# Designing a minibinder against a bacterial plasmid stabilization system protein

Target sequence: MDYKIIWSPEALEDIDAIGEYIARDSAFYAESTVNKIYETPQSLIHFPKSGRVVPEIGDAAIRELYVFQYRLIYEIKGKEIYILTVIHGKRLLDKDQI

Starting binder, 82 residues: MLVSIKVLFFKRRVSQIVAAAEYYKKNGKWIDLEKYIKKGKKLLKEVDEDKDLSEEERKEQKKKVEEAIEELEKLLKEKEKQ

A model of the two together, with the target as the first chain:
């Protein structure tokens, strides 16, 4: 029973911004970091609840995976997994953003 | 590796526009449609001026952006009628 990953445009913007920031210093690390962030949610197709519930939200459907120093925030809705945003690990998720 | 990074960033910006249309249709009202229409139109100008994309990639990316903008504008009109 497989879930489907659906990227929000906001999460894709976040990845783009992360890559642009890193690329100022290293194109190689920008590429590897962006690719890792983009590929990490594939595991959720088989293990949708493997991410931790986002503690500042407390909703069992809104979860996170850590990728390097970033938090990849996702929501489980039925058989679909929405990637909502990617934020730095030191940042708190803004409830109004979701 | 420099060329591949610029092409990857460009393709991801195109994907943002495509994702906005698909995301709105699946989720409804949590997308700023006007924002993504504006970003898409800016990207259309950039795709014509870009020298790092191959001719085949330029045609593919331009088509994706044009189709996404058209869909976003249709969705915006539908939203405004409600």
């Amino acid at each position: 029973m497989d879930y489907k990953i659906i990227w929000s445009p906001e999460a894709l913007e976040d990845i783009d911004a992360i890559g642009e920031y890193i690329a100022r210093d290293s194109a190689f690390y920008a590429e590897s970091t962006v690719n890792k962030i983009y590929e990490t949610p594939q595991s959720l197709i088989h293990f949708p609840k493997s991410g931790r519930v986002v503690p500042e939200i407390g909703d069992a459907a809104i979860r996170e995976l850590y990728v390097f120093q970033y938090r990849l925030i996702y929501e489980i809705k039925g058989k679909e997994i929405y990637i909502l945003t990617v934020i730095h690990g030191k940042r708190l998720l803004d409830k109004d953003q979701i | 590796m420099l060329v591949s990074i610029k092409v990857l960033f460009f393709k991801r910006r195109v994907s943002q526009i495509v994702a906005a249309a698909e995301y709105y249709k699946k989720n409804g009202k949590w997308i700023d449609l006007e924002k993504y229409i504006k970003k898409g139109k800016k990207l259309l100008k950039e795709v014509d001026e870009d020298k790092d994309l191959s001719e085949e990639e330029r045609k593919e990316q331009k088509k994706k952006v044009e189709e996404a903008i058209e869909e976003l504008e249709k969705l915006l009109k539908e939203k405004e009628k409600q």

The site includes the target's helical residues P9, L12, E13, D16, E20, E31 and V34, along with strand residues such as I6, W7, E75 and Y82. The binder approaches it with its first two helices.

Every structure and every effect of a replacement is inferred from computer prediction, with nothing measured. Each design modifies the current lead, the best sequence so far, and is compared with it.

## The first helix and its neighbors

Problem: Binder F9 rests on target G19, E20 and A23, while binder Q16 lies against target L12 and E13. What do F9->Y and Q16->R do together?

Solution: Predicted binding is weaker, and both are dropped. No reliable pose emerges, and the two effects cannot be separated.

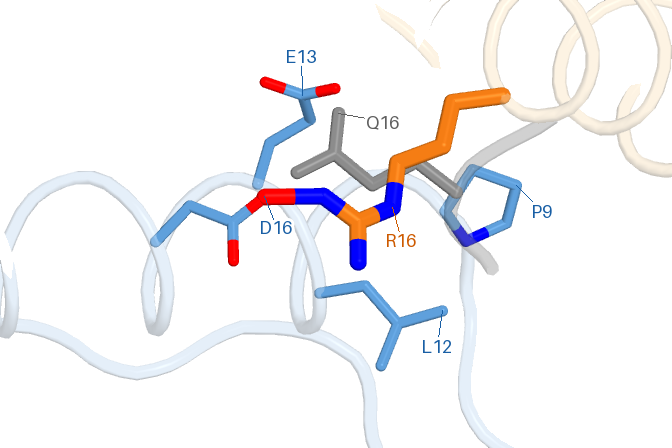
Q16->R beside target P9, L12, E13 and D16, with the old side chain gray, the new one orange and target residues blue. The close-ups each come from a single predicted structure, whose polar contacts are dashed; the text goes by what most predictions agree on, which may be fewer bonds.

Problem: Binder F9 touches target G19, E20 and A23. How does F9->R fare?

Solution: It comes out far ahead in the prediction and becomes the current lead. R9 lies against target E20 and forms a salt bridge with it. A positive side chain probably suits this acidic stretch better than an uncharged ring.

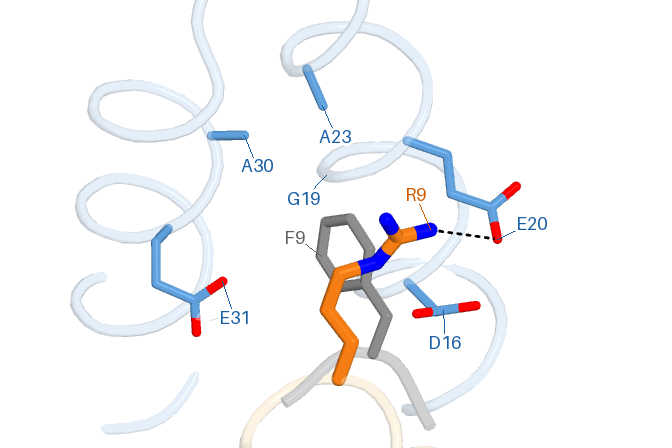
F9->R near target D16, G19, E20 and A23.

Problem: Binder L8 contacts target E31, and binder A20 sits on target P9. What follows from L8->Y with A20->E?

Solution: The pair is computed to be very unfavorable. The binder has no dependable placement. Glutamate may be too large and polar to face the proline, but the tyrosine could also be responsible.

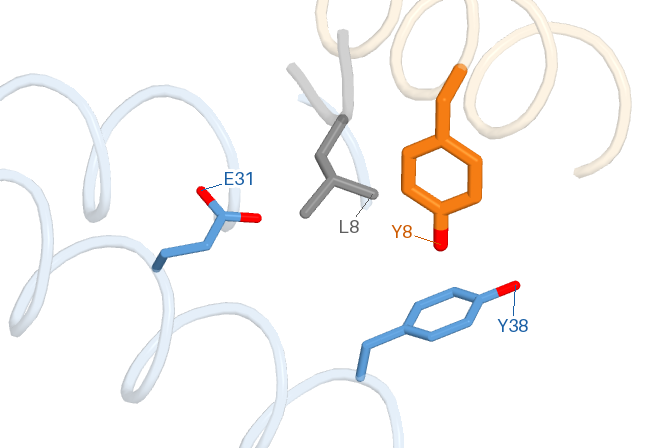
L8->Y near target E31 and Y38, overlaid on the current lead's pose.

Problem: Binder Y23 spreads across target W7, S8, P9 and Y82. What is the effect of Y23->N?

Solution: The design is predicted to bind much more weakly, and its pose is uncertain. A short, polar asparagine presumably cannot cover the surface that the ring does.

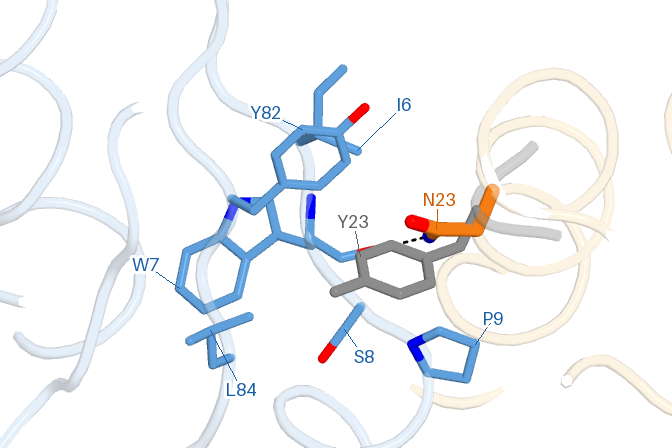
Y23->N among target I6, W7, S8, P9 and Y82.

Problem: In the binder's second helix, Y36 touches target P9 and E13 and hydrogen-bonds to the latter. Binder K79, in the third helix, has no lasting target contact. How do Y36->K and K79->R perform?

Solution: This design falls far behind in the prediction, with no trustworthy pose. Losing the tyrosine's contacts is the likelier cause, although neither replacement is tested alone.

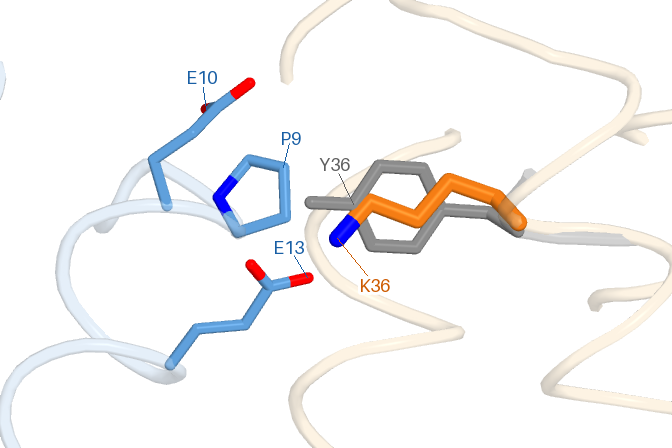
Y36->K near target P9, E10 and E13, overlaid on the current lead's pose.

Problem: Binder I17 makes no persistent contact with the target. What does I17->V do?

Solution: It is predicted to be harmless but no real help, so the current lead stays. V17 also stays clear of the target. Elsewhere, binder N27 gains contact with target Y82 and binder K29 hydrogen-bonds to the backbone of target I98, to no evident benefit.

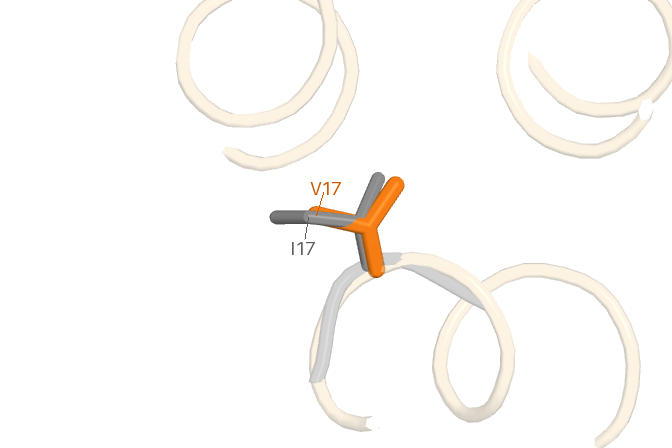
I17->V, with no target residue near enough to draw.

## Along the target's strands

Problem: Binder K26 touches target I6 and forms a salt bridge with target E80, but lies near the like charge of target K4. How does K26->A compare?

Solution: Predicted binding is stronger, making this the current lead. A26 still touches I6, its backbone hydrogen-bonds to target Y82, and binder N27 also settles against Y82. Relief from repulsion and a closer fit may outweigh the lost salt bridge.

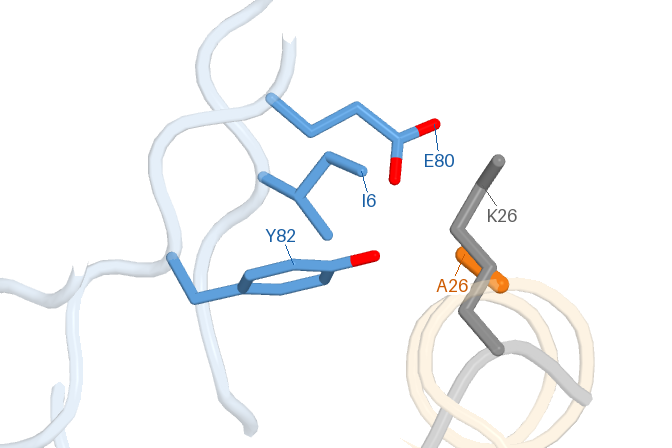
K26->A beside target I6, E80 and Y82.

Problem: Binder N27 hydrogen-bonds to target K77 and rests on target Y82, while binder I17 has no regular partner on the target. What comes of I17->V with N27->R?

Solution: Predicted binding is about unchanged, and neither is kept. R27 retains the Y82 contact and trades the hydrogen bond for a salt bridge to target E75, apparently an even exchange.

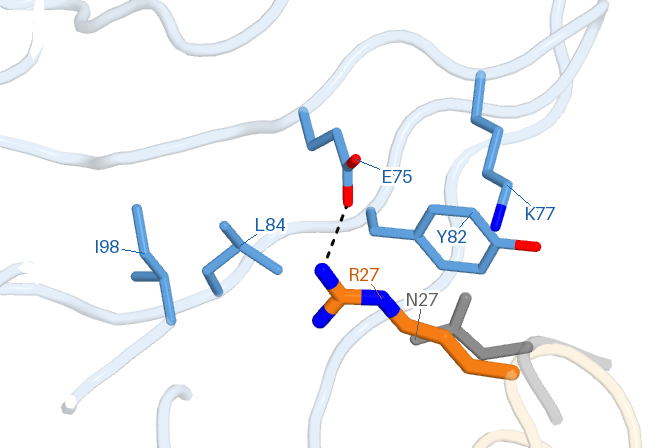
N27->R near target E75, K77 and Y82.

## Around target P9, L12 and E13

Problem: Binder Y36 lies against target P9 and E13, with a hydrogen bond to E13. What is the result of Y36->F?

Solution: It is predicted to be very harmful, leaving no reliable pose. Only the hydroxyl is removed, which suggests that its bond to E13 matters greatly.

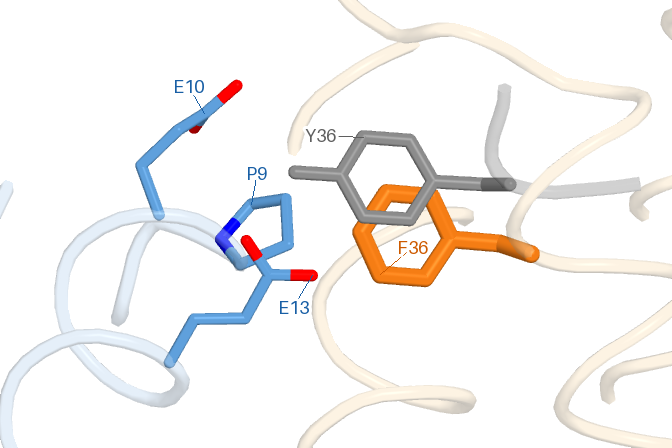
Y36->F beside target P9, E10 and E13.

Problem: Binder A19 touches target P9. How does A19->V fare?

Solution: It comes out far behind in the prediction. V19 reaches target L12 as well as P9, so the contacts do not explain the loss. Branched valine may crowd the interface, and it favors helices less than alanine does.

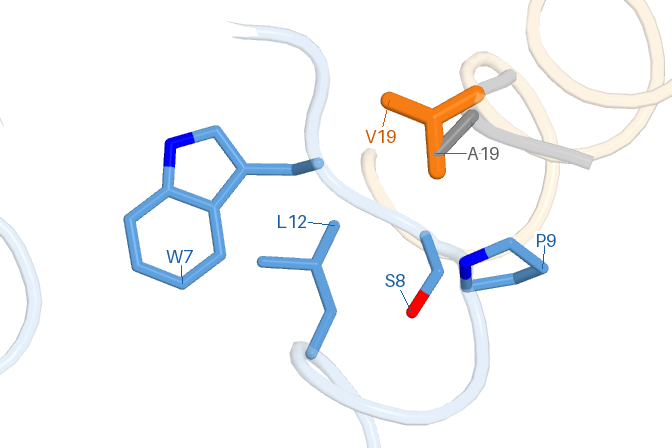
A19->V near target W7, S8, P9 and L12.

Problem: Binder Q16 rests on target L12 and E13. What does Q16->H do?

Solution: Predicted binding is much weaker, and the binder's position is uncertain. A rigid, polar ring may fit poorly against L12.

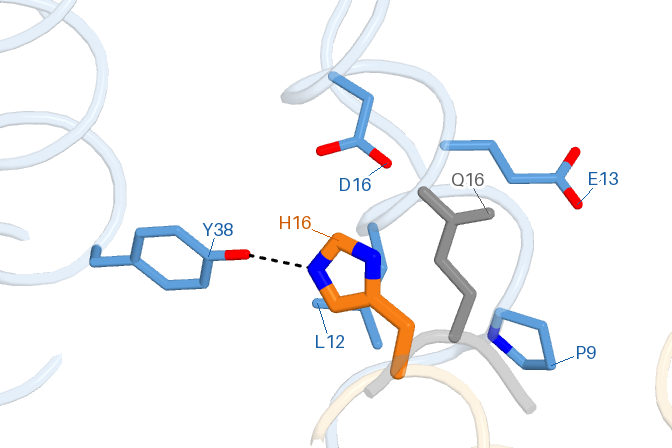
Q16->H among target P9, L12, E13 and D16.

Problem: In the current lead, R9 forms salt bridges with target D16 and E20, and Q16 contacts target L12 and E13. What follows from R9->L with Q16->H?

Solution: The combination is computed to be strongly unfavorable, with no settled pose. Leucine cannot form salt bridges, but histidine alone already brings a large predicted loss, so leucine's share is unknown.

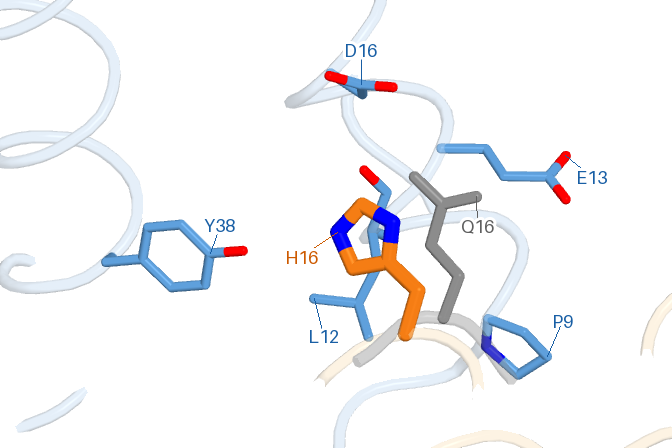
Q16->H, from the design with R9->L, near target L12, E13 and D16.

Problem: Binder R12 forms a salt bridge with target E31 and touches target V34, while binder Q16 meets target L12 and E13. How do R12->G and Q16->K perform?

Solution: This design is predicted to bind far more weakly and lacks a dependable pose. Glycine removes the arginine's contacts and may loosen the helix, while lysine puts a charge beside L12. Either could contribute.

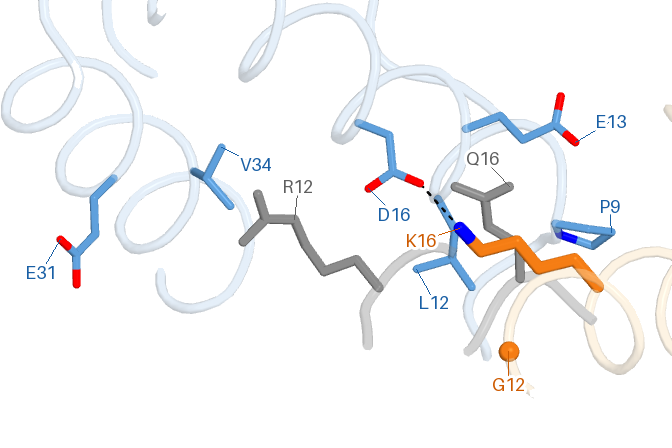
R12->G and Q16->K near target L12, E13, E31 and V34.

## The middle and end of the first helix

Problem: Binder N27 hydrogen-bonds to target K77 and touches target Y82. What does N27->R do by itself?

Solution: It comes out about level in the prediction, and the current lead stands. R27 pairs with target E75 and stays on Y82. At the helix's other end, binder I5 and L8 lose contact with target A27 and E31, respectively, perhaps offsetting any gain.

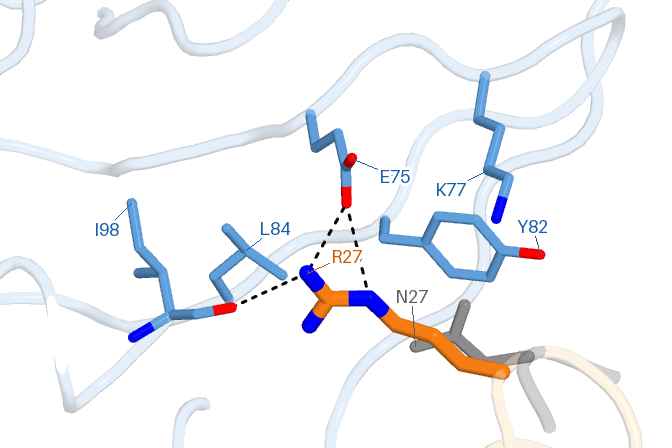
N27->R beside target E75, K77, Y82 and L84.

Problem: Binder Q16 contacts target L12 and E13, and binder N27 contacts target K77 and Y82. How does Q16->I with N27->R compare?

Solution: The pair is predicted to be helpful, and both enter the current lead. I16 touches target P9 as well as L12 and E13, while R27 again pairs with E75. Since N27->R alone changes little, isoleucine probably supplies the gain, at least with R27 present. Its nonpolar side chain suits the proline and leucine.

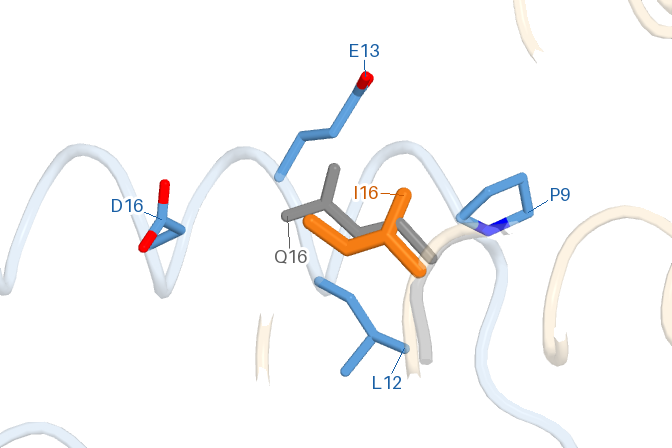
Q16->I among target P9, L12, E13 and D16.

Problem: Binder A20 sits on target P9. What is the effect of A20->G?

Solution: Predicted binding is weaker. G20 only grazes P9, and binder I16 loses that contact while binder A19 gains it. Alanine's methyl group probably helps seat the proline and steady the helix.

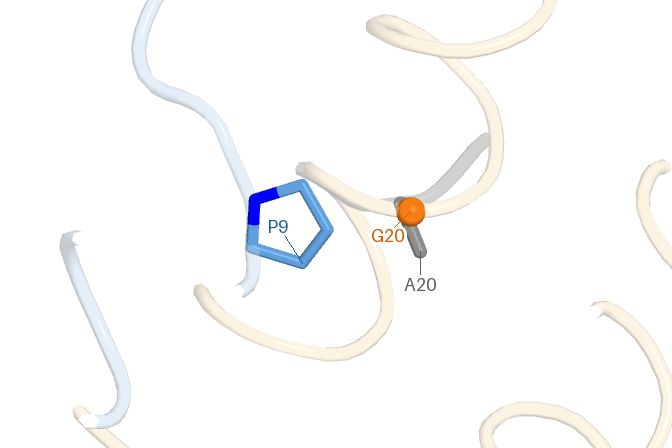
A20->G next to target P9.

## Both helices and the connecting loop

Problem: Binder Y23 covers target W7, S8, P9 and Y82, and binder K39 forms a salt bridge with target E13. What comes of Y23->L with K39->L?

Solution: The design lands far behind in the prediction. L23 keeps only S8 and Y82, and L39 has no lasting target contact. Binder R13 gains salt bridges to target D16 and E20, while binder R9 loses its bridge to D16. Reduced coverage at 23 and the lost charge at 39 are both plausible causes.

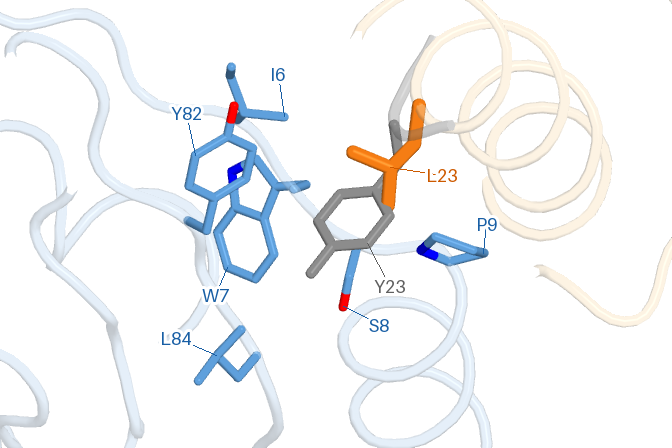
Y23->L among target I6, W7, S8, P9 and Y82.

Problem: Neither binder S4, in the first helix, nor binder W30, in the loop, contacts the target consistently. How do S4->R and W30->G fare?

Solution: The design is predicted to bind more tightly and becomes the current lead. R4 has no steady partner, G30 just brushes target E10, and binder Y23 now reaches target I6. These contacts do not clearly explain the gain, and neither replacement can be credited alone.

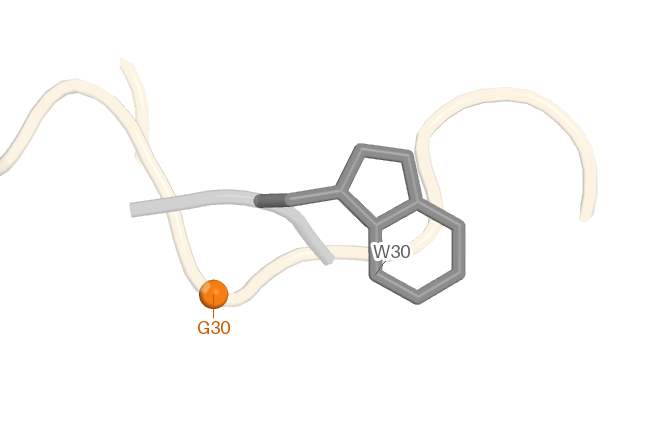
W30->G, with no target residue close enough to show.

## What this target wants

The best design overall carries S4->R, F9->R, Q16->I, K26->A, N27->R and W30->G. It is predicted to bind far more tightly than the starting binder, with a confidently modelled interface.

Final sequence: MLVRIKVLRFKRRVSIIVAAAEYYKARGKGIDLEKYIKKGKKLLKEVDEDKDLSEEERKEQKKKVEEAIEELEKLLKEKEKQ

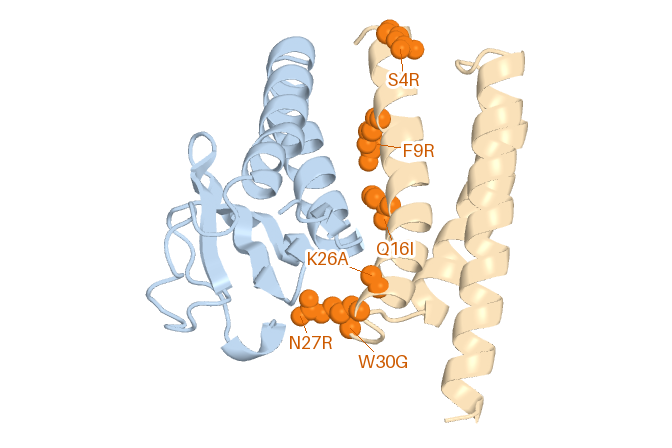
The whole final complex, with the target pale blue, the binder pale orange and side chains that differ from the start as orange spheres.

The predictions favor a close, largely nonpolar fit around target P9. On the binder, that means isoleucine at 16, small alanines at 19 and 20, and tyrosine at 23 extending onto the target's strands. Binder Y36 appears to need its hydroxyl for target E13.

Around this center, they favor positive side chains facing the target's acids, most clearly binder R9 against D16 and E20. Binder R12 pairs with target D16 and E31, and binder K35 and K39 with target E13, though their individual contributions are untested. Near target K4, alanine at binder position 26 is preferred to lysine. Asparagine and arginine fare similarly at 27, while binder R4 and G30 are supported only as a pair.

The predictions argue against histidine at binder position 16, valine at 19, glycine at 20, asparagine at 23 and phenylalanine at 36. Positive charge does not appear to help everywhere, since designs with arginine or lysine at 16, or lysine at 36, also fall behind, though each carries another replacement.